# Side-chain swaps in a nanobody against a DUF1311 protein

The surface covered by this nanobody was largely helical, a stretch of leucine, methionine and aromatic side chains interspersed with polar groups. It belonged to a DUF1311 domain-containing protein from a Gammaproteobacteria bacterium. All structures and changes in binding described here were computed, and none was measured experimentally.

Target sequence: MKYIFLTLILITSLSVSSAARWDDKGCGRIEAGVGQLIAASESMRGLSEGAGKDGDSGAEKELREMQLLFLESAGHWSTIYSTFCK

Starting nanobody: QVQLQESGGGTVQPGGSLKLSCSAAPEIADSILLMGWFRQAPGQEREFVAGILKSTGGPYYADSVKGRFTISRDNAMNAVYLQMNSVKAEDTAVYYCAAFVSTDDSSLKLIYIYWGQGTQVTVSS

In silico complex, binder last:
Amino acid sequence: MKYIFLTLILITSLSVSSAARWDDKGCGRIEAGVGQLIAASESMRGLSEGAGKDGDSGAEKELREMQLLFLESAGHWSTIYSTFCK
Amino acid sequence: QVQLQESGGGTVQPGGSLKLSCSAAPEIADSILLMGWFRQAPGQEREFVAGILKSTGGPYYADSVKGRFTISRDNAMNAVYLQMNSVKAEDTAVYYCAAFVSTDDSSLKLIYIYWGQGTQVTVSS
């Protein structure tokens, strides 16, 4: 179990009504992180397309999977932001 | 809290060479999915330069640096190095080491990005 602390905080916060919002610095980091993950996913898309043009289908698939993982993670951080920062 | 230690920036002449270094703290090293370098020139968004992907082990490069830059990693260390050769004026930027770290929790996939503080590379004639 790697980030049990983050998971426990999320679960606990979802269970508590009118919980205090997280501070501005933490919320700013989450907001910036979402943007950074989206931008990195676009870089992975470009690298995947380049690998495909080079005939390296293994690299193409791995980079596509990384792109999608970064996008999925950005979605999860956005949900956390909506829950604890708005 | 410093999780990435980076060094090696400076001023270099066009056509010259420079080597950047970055090491990751042991507590994040096993969870790194991608480690490498991004750069940001004034008025531009931060862009990917080069990285090593854990799953393939191989290096990847932005088209603008292919053939001129080489990223490598230390076998025993959690470190990456960016050898910058044949540098051009357009390589002038702040270079940021980055480590994309997986929580690897099966119920929640969160990627956290550690950034170095940035090191200026200036290519001046």
């Amino acid at each position: 179990m790697k980030y049990i602390f983050l998971t426990l905080i999320l679960i606990t916060s979802l269970s508590v009504s009118s919980a205090a919002r997280w501070d501005d610095k933490g919320c700013g980091r989450i907001e910036a992180g979402v943007g950074q993950l989206i931008a990195a996913s676009e870089s992975m898309r470009g690298l995947s397309e380049g690998a495909g043009k080079d005939g390296d289908s293994g690299a193409e698939k791995e980079l596509r999977e990384m792109q999608l993982l970064f996008l999925e993670s950005a979605g999860h951080w956005s949900t956390i932001y909506s829950t604890f920062c708005k | 809290q410093v999780q990435l230690q980076e060094s090696g920036g400076g001023t270099v002449q066009p056509g010259g060479s420079l080597k950047l270094s970055c090491s990751a703290a042991p507590e994040i090293a096993d969870s790194i999915l991608l480690m490498g370098w991004f750069r940001q020139a004034p008025g531009q968004e931060r862009e990917f330069v080069a990285g090593i992907l854990k799953s393939t082990g191989g290096p990847y490069y932005a088209d603008s640096v292919k053939g001129r830059f080489t990223i490598s990693r230390d076998n025993a260390m959690n470190a990456v190095y960016l050898q910058m050769n044949s540098v051009k004026a357009e390589d002038t930027a702040v270079y940021y080491c980055a480590a994309f770290v997986s929580t690897d929790d099966s119920s929640l996939k969160l990627i956290y990005i550690y950034w170095g503080q940035g090191t200026q590379v200036t290519v001046s004639s």

Residues are numbered sequentially along each chain, without an antibody numbering scheme. In the starting model, the binder's CDR3 loop lay across target Leu37, Phe70, His76 and Trp77, while CDR2 met target Glu62, Leu63 and Met66. CDR1 and the framework covered target Met44 between them. Each variant was compared with the parent sequence, meaning the best design up to that point.

## Y60D/L110Y

With Y60D/L110Y, predicted binding was far weaker. In the parent, CDR2 Tyr60 rested on target Leu47 and Leu63, and CDR3 Leu110 on target His76, Trp77 and Ile80. The variant could not be placed reliably, so its contacts are unknown. A charge beside the leucines or a bulky ring at position 110 could each have been responsible.

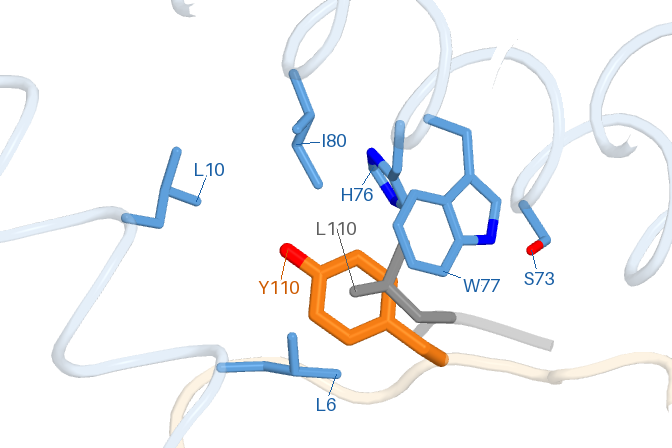
L110Y is overlaid on the parent's pose near target His76, Trp77 and Ile80, with the old side chain gray, the new one orange and target residues blue. Throughout, dashed lines are the polar contacts of just the one model drawn; the text goes by what most predictions agree on, which may be fewer bonds.

## Y60M/D104T

The Y60M/D104T variant ranked worse. Binder Met60 still reached target Leu47 and Leu63, while CDR3 position 104 made no lasting contact as either residue. A flexible methionine may have covered the leucines less well than a flat ring, although the contacts alone did not explain the loss.

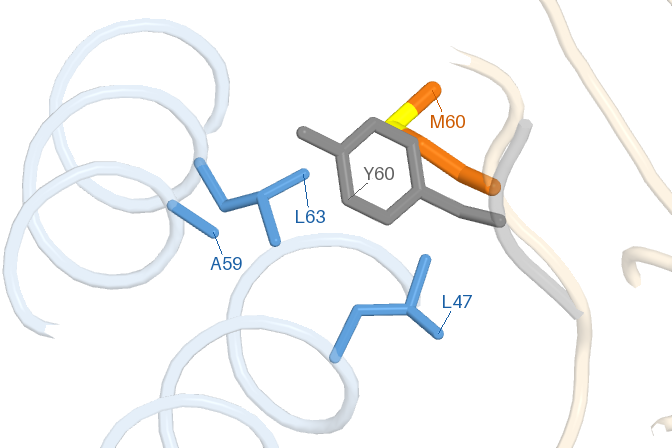
Y60M is shown with target Leu47, Ala59 and Leu63.

## D105F/I111V

D105F/I111V improved the modelled interface and became the parent sequence. Binder Asp105 had made no consistent contact, but Phe105 settled against target Trp22, Ile80 and Phe84, a hydrophobic patch well suited to an aromatic ring.

Binder Val111, though smaller than isoleucine, kept the contacts with target Leu37, Leu69, Phe70 and Ser73, and the backbone hydrogen bonds to Ser73 and Trp77. Nearby in CDR3, Tyr112 gained target Trp77 and Lys109 lost target Leu69. The newly covered patch was the likeliest source of the gain, though neither swap was tested alone.

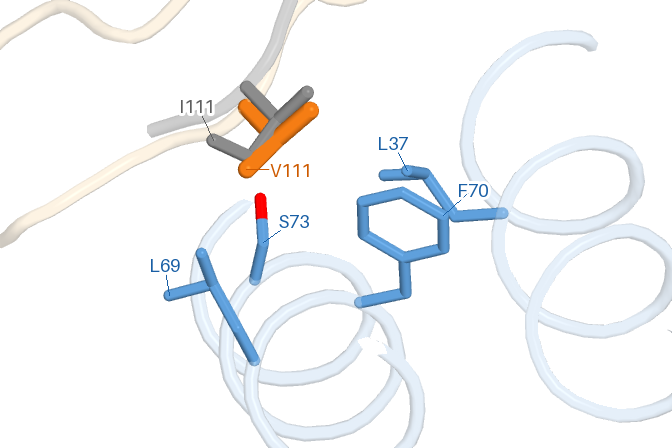
I111V is shown with target Leu37, Leu69, Phe70 and Ser73.

## L53Y/F105Y

Predicted affinity fell sharply with L53Y/F105Y. CDR2 Tyr53 added target Glu62 to the Met66 contact made by leucine, but binder Tyr105 no longer held the Trp22 patch, perhaps because its hydroxyl suited nonpolar surroundings poorly. The nanobody also moved on the target. Its Leu34 left target Met44 and Phe70, and its Tyr60 replaced Ser55 as hydrogen-bond partner to target Glu62.

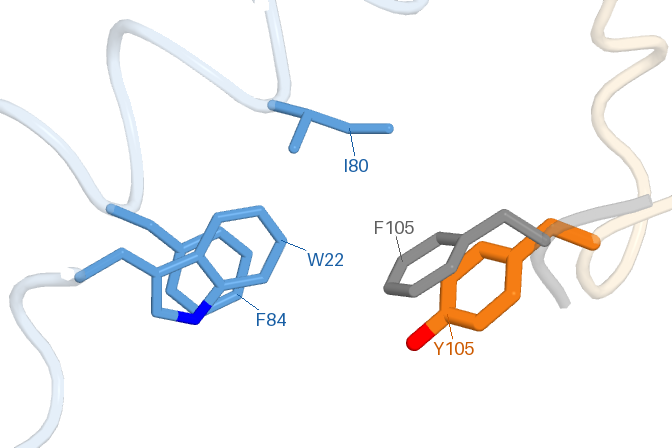
F105Y is shown with target Trp22, Ile80 and Phe84.

## L53Y/F105W

L53Y/F105W was predicted to bind much worse. The larger Trp105 kept target Ile80 and Phe84 but missed Trp22. Binder Tyr53 again lay against target Glu62 and Met66, and again the binder lost Ser55's hydrogen bond and Leu34's contact with target Met44. These recurring losses suggested that the shared Tyr53 was disturbing its neighbours.

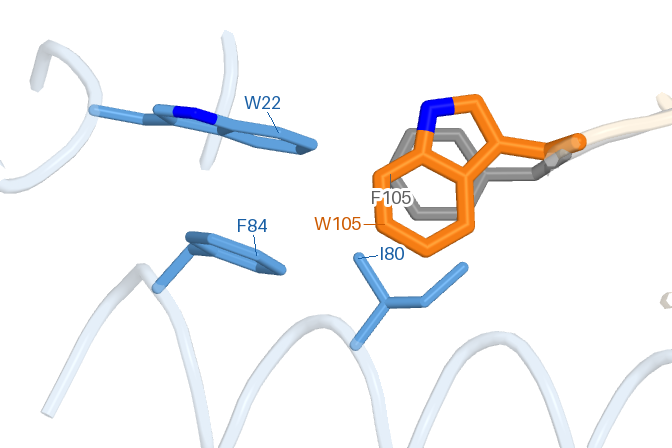
F105W is shown with target Trp22, Ile80 and Phe84.

## S55Y/I113A

The modelled interface deteriorated greatly with S55Y/I113A. In CDR2, Tyr55 only grazed target Glu62, to which serine had been hydrogen-bonded. In CDR3, Ile113 had covered target Gln36 and Leu37, whereas the short alanine merely brushed Gln36. A polar and a hydrophobic interaction disappeared together, so their costs could not be separated.

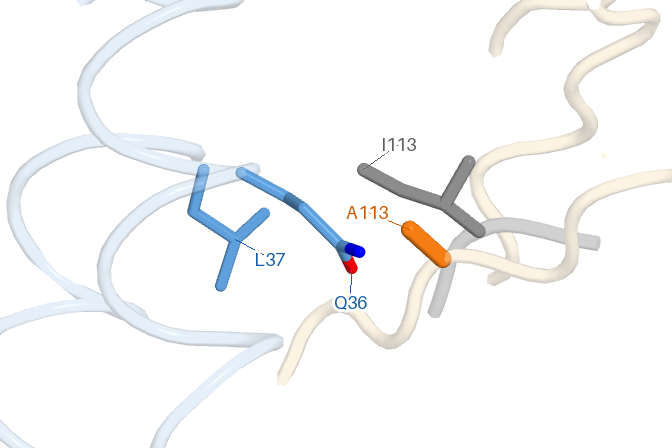
I113A is shown with target Gln36 and Leu37.

## L53Y/T56H

The L53Y/T56H variant ranked far below the parent. Binder Tyr53 retained target Met66, but His56 in CDR2 hardly reached target Glu62, against which threonine had rested. The hydrogen bond to Glu62 passed once more from binder Ser55 to Tyr60. Because Phe105 was unchanged here, the result strengthened the suspicion that tyrosine fitted position 53 poorly.

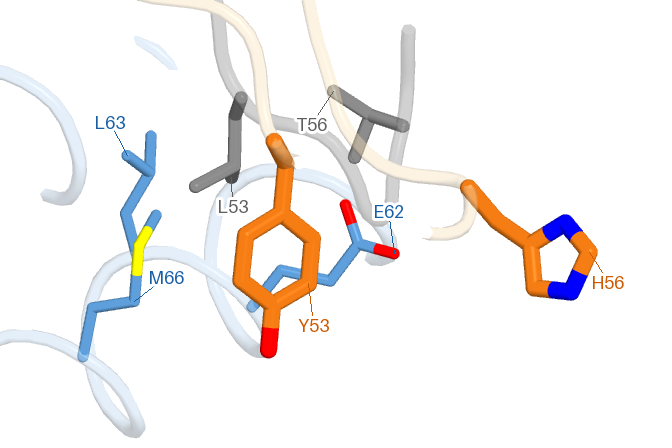
L53Y and T56H are shown with target Glu62, Leu63 and Met66.

## D104E/S107G

With D104E/S107G, predicted binding was stronger, and both swaps were carried into the new parent sequence. Neither CDR3 position had a persistent target contact before or after, so direct interactions did not explain the gain. Glycine permits backbone angles that other residues disfavor, and it may have eased the loop between Phe105 and Leu108.

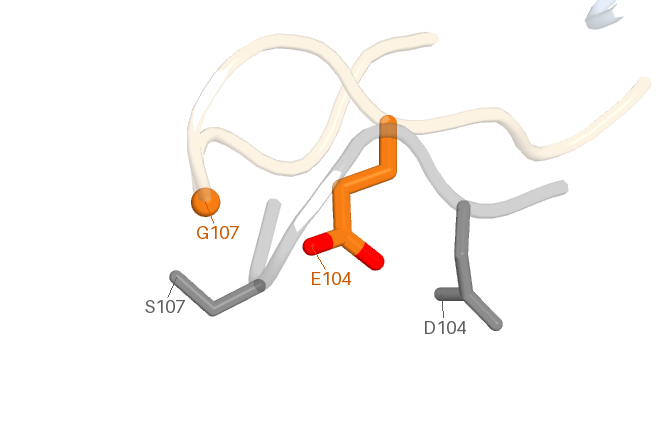
D104E and S107G are shown, with no target residue near enough to draw.

## L34M/L53F

L34M/L53F left predicted affinity about the same, and the parent was retained. CDR1 Met34 kept target Met44 but lost Phe70. Binder Phe53 covered target Glu62, Leu63 and Met66, as leucine did in the current parent. A ring could apparently fit here, which pointed to the hydroxyl as tyrosine's possible drawback. Binder Tyr60 gained a hydrogen bond to target Glu62 with no net benefit.

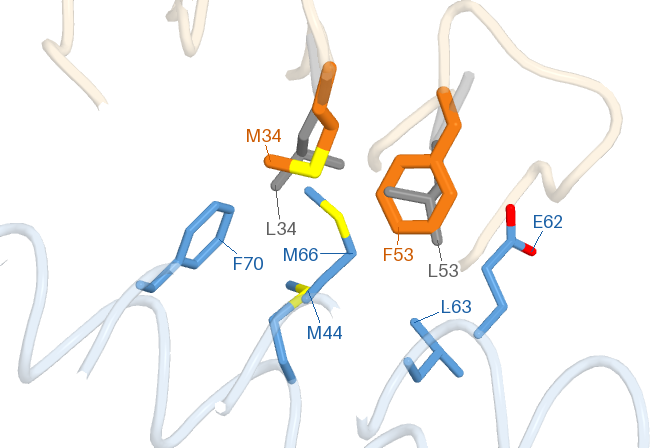
L53F and L34M are shown with target Met44, Glu62, Leu63, Met66 and Phe70.

## L34M/Y112I

The L34M/Y112I variant ranked level with the parent and was not adopted. This time binder Met34 reached both target Met44 and Phe70, and Ile112 took over tyrosine's contact with target Trp77. Binder Thr56 and Tyr60 gained hydrogen bonds to target Glu62, while Phe100 lost target Leu37. Both swapped positions seemed to accept another hydrophobic side chain.

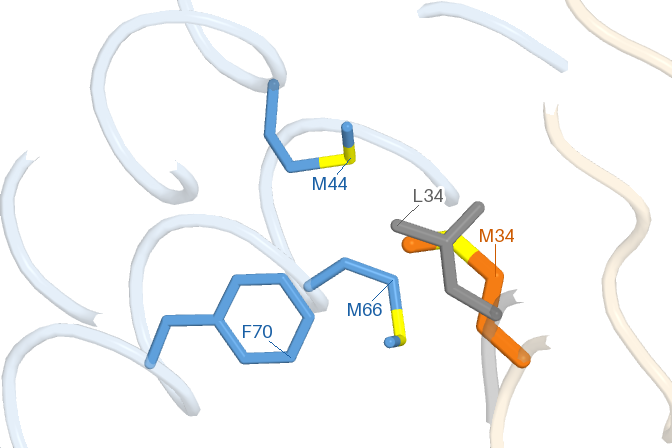
L34M is shown with target Met44, Met66 and Phe70.

## K109L/Y114R

Predicted affinity decreased with K109L/Y114R. Binder Lys109 had only skimmed target His76, and leucine made similarly faint contacts with Leu69 and His76. CDR3 position 114 stayed off the target as either residue. Framework Phe48 lost target Ser43, but the contacts gave no clear cause for the decline.

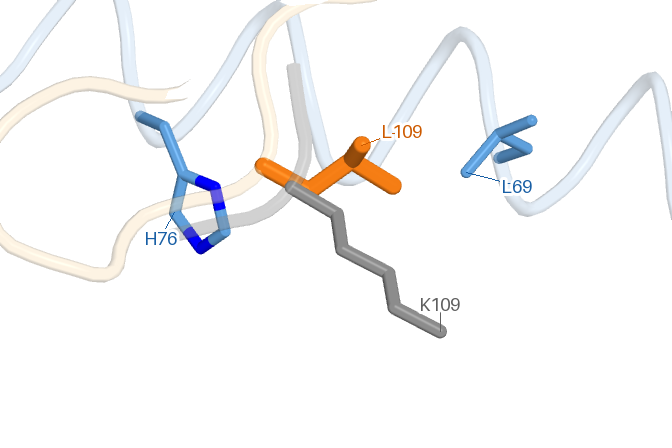
K109L is shown with target Leu69 and His76.

## T56V/Y112Q

T56V/Y112Q made little difference to predicted binding, and the parent stood. Binder Val56, similar in shape to threonine but lacking its hydroxyl, loosened the contact with target Glu62. Binder Gln112 likewise kept only a light touch on target Trp77. Since both contacts faded without an evident penalty, they were probably peripheral.

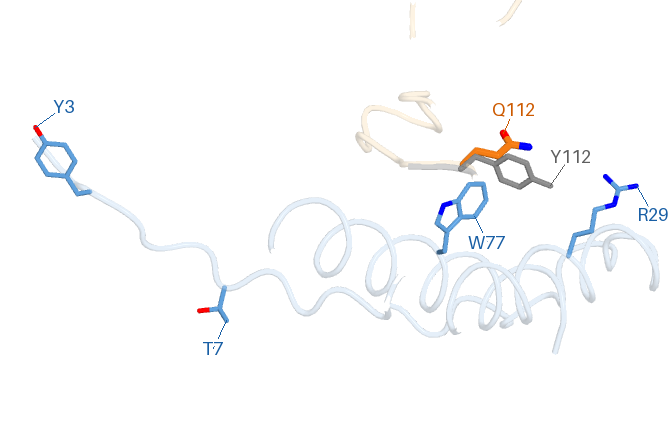
Y112Q is shown with target Tyr3, Thr7, Arg29 and Trp77.

## E104L/I113L

The E104L/I113L variant was predicted to bind far worse. Binder position 104 remained clear of the target. Leu113 kept target Gln36 but lost Leu37, and binder Thr56 lost target Glu62. Leucine matches isoleucine in size but branches farther from the backbone, so shape may have mattered at position 113. An indirect cost from Leu104 could not be excluded.

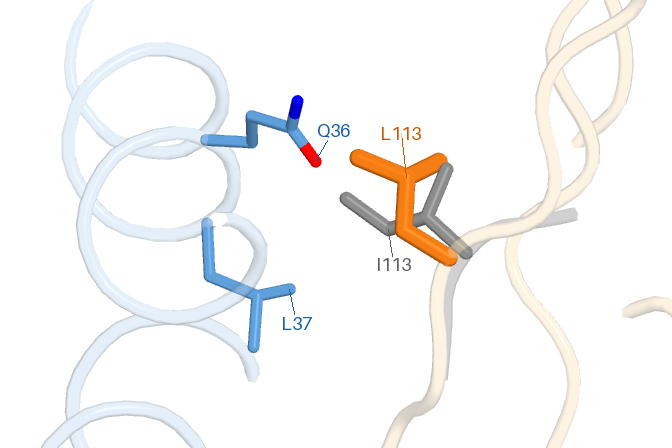
I113L is shown with target Gln36 and Leu37.

## S31V/L108S

With S31V/L108S, the modelled interface deteriorated. CDR1 position 31 had no regular target contact in either form. CDR3 Leu108 had leaned against target His76, and the small, polar serine gave up that contact. Uncovering the histidine ring was the more direct explanation.

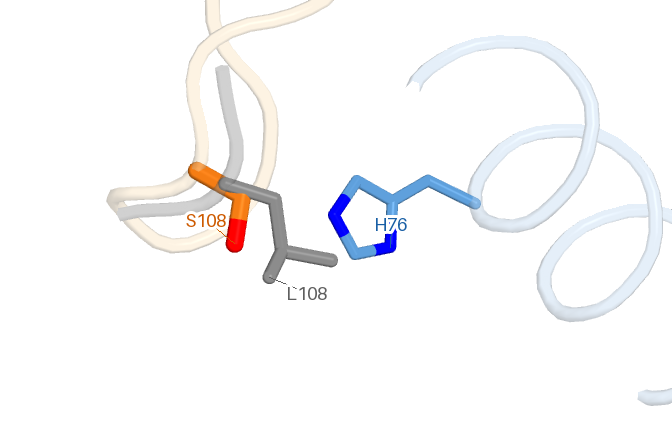
L108S is shown with target His76.

## S31Y/I113Y

Predicted binding was much weaker with S31Y/I113Y. Binder Tyr31 found no partner on the target. Tyr113 left target Gln36 and Leu37 for Gly33, and framework Trp115 lost its hydrogen bond to Gln36. The ring was probably too large for the site. Alanine, leucine and tyrosine at position 113 had now all lost target Leu37, each in a variant that ranked far worse.

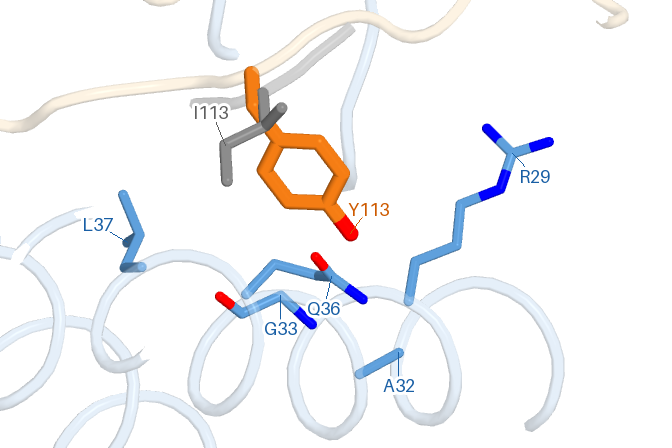
I113Y is shown with target Gly33, Gln36 and Leu37.

## Y60D/L110M

Y60D/L110M brought a large drop in predicted affinity. Binder Tyr60 had spanned target Leu47, Ala59 and Leu63, whereas aspartate scarcely reached Leu47. Binder Met110 kept target His76 and Trp77 and added Ile80. The visible damage thus lay at position 60, where a short, charged group was a poor chemical match for a nonpolar surface.

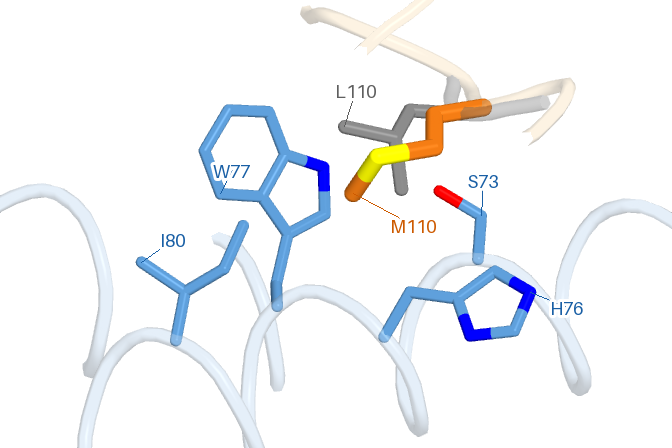
L110M is shown with target Ser73, His76, Trp77 and Ile80.

## L53F/Y112V

The modelled interface was essentially as good with L53F/Y112V as with the parent, which was kept. Binder Phe53 added target Met44 to leucine's contacts, but binder Leu34 lost that same residue, suggesting a simple exchange of coverage. Binder Val112 still met target Trp77, further evidence that this position did not need a ring.

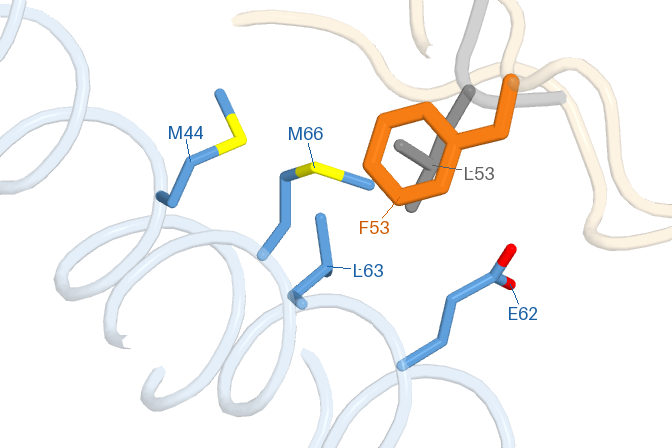
L53F is shown with target Met44, Glu62, Leu63 and Met66.

## F100L/L110M

The F100L/L110M variant ranked much worse. CDR3 Phe100 had bridged target Leu37, Ala40 and Phe70, but leucine reached only Phe70. Binder Met110 again added target Ile80. The nanobody settled differently, with its Leu34 losing target Met44 and Phe70, and new contacts, including a hydrogen bond from its Tyr112 to the backbone of target Arg29, did not compensate. Loss of the central ring was a plausible cause, although Met110 was never tested alone.

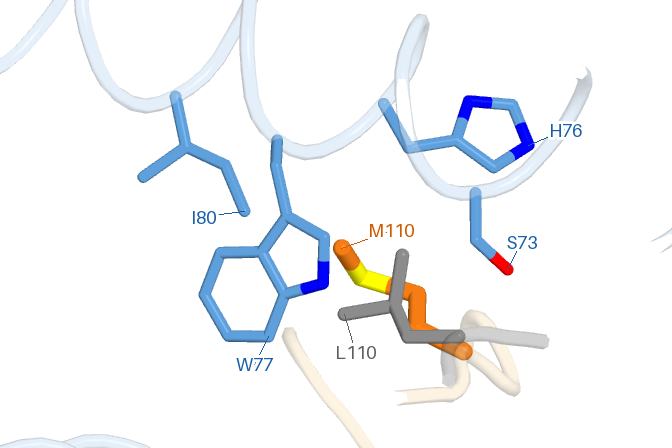
L110M is shown with target Ser73, His76, Trp77 and Ile80.

## F105Y/L110I

F105Y/L110I was predicted to bind worse. Binder Ile110 retained target His76 and Trp77 and added Ser73. Binder Tyr105 again failed to hold target Trp22, Ile80 and Phe84, this time with Leu53 unchanged. The repeat supported the inference that this patch disfavored a hydroxyl on the ring.

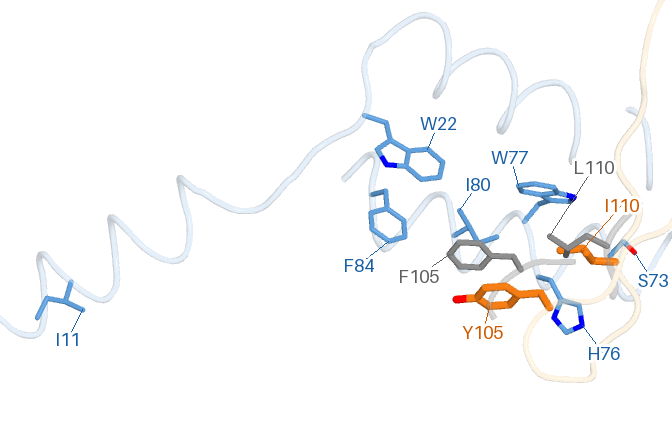
L110I and F105Y are shown with target Trp22, Ser73, His76, Trp77, Ile80 and Phe84.

## The final design

The best design carried D104E/D105F/S107G/I111V, all in CDR3. It ranked far above the starting nanobody, and its interface was modelled with confidence.

Final sequence: QVQLQESGGGTVQPGGSLKLSCSAAPEIADSILLMGWFRQAPGQEREFVAGILKSTGGPYYADSVKGRFTISRDNAMNAVYLQMNSVKAEDTAVYYCAAFVSTEFSGLKLVYIYWGQGTQVTVSS

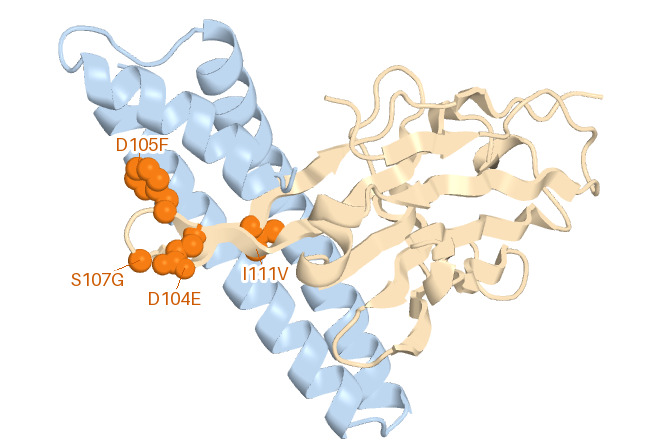
The final complex is shown with the target pale blue, the binder pale orange and the side chains that differ from the start as orange spheres.

## What the target wants from a binder

Because the swaps came in pairs, preferences at single positions remain inferences. The predictions favored closely fitted hydrophobic side chains along CDR3: Phe100 over target Leu37, Ala40 and Phe70, Phe105 on target Trp22, Ile80 and Phe84, and Ile113 against target Gln36 and Leu37. They also favored keeping binder Leu108 and Leu110 by target His76, and Val111 with its backbone bonded to target Ser73 and Trp77. Glu104 with Gly107 suited the loop without contacting the target.

Outside CDR3, the favored binder had Tyr60 over target Leu47 and Leu63, leucine or phenylalanine at 53, and leucine or methionine at 34. It retained framework Phe48 by target Met44, along with hydrogen bonds from Ser55 to target Glu62 and from Trp115 to target Gln36. Binder position 112 was permissive.

The predictions argued against a charge at binder position 60, tyrosine at 53 or 105, a smaller side chain at 100 or 108, and a change of size or branching at 113. Extra hydrogen bonds to target Glu62 brought no evident gain, so the better prospect lay in covering more nonpolar surface while preserving the existing fit.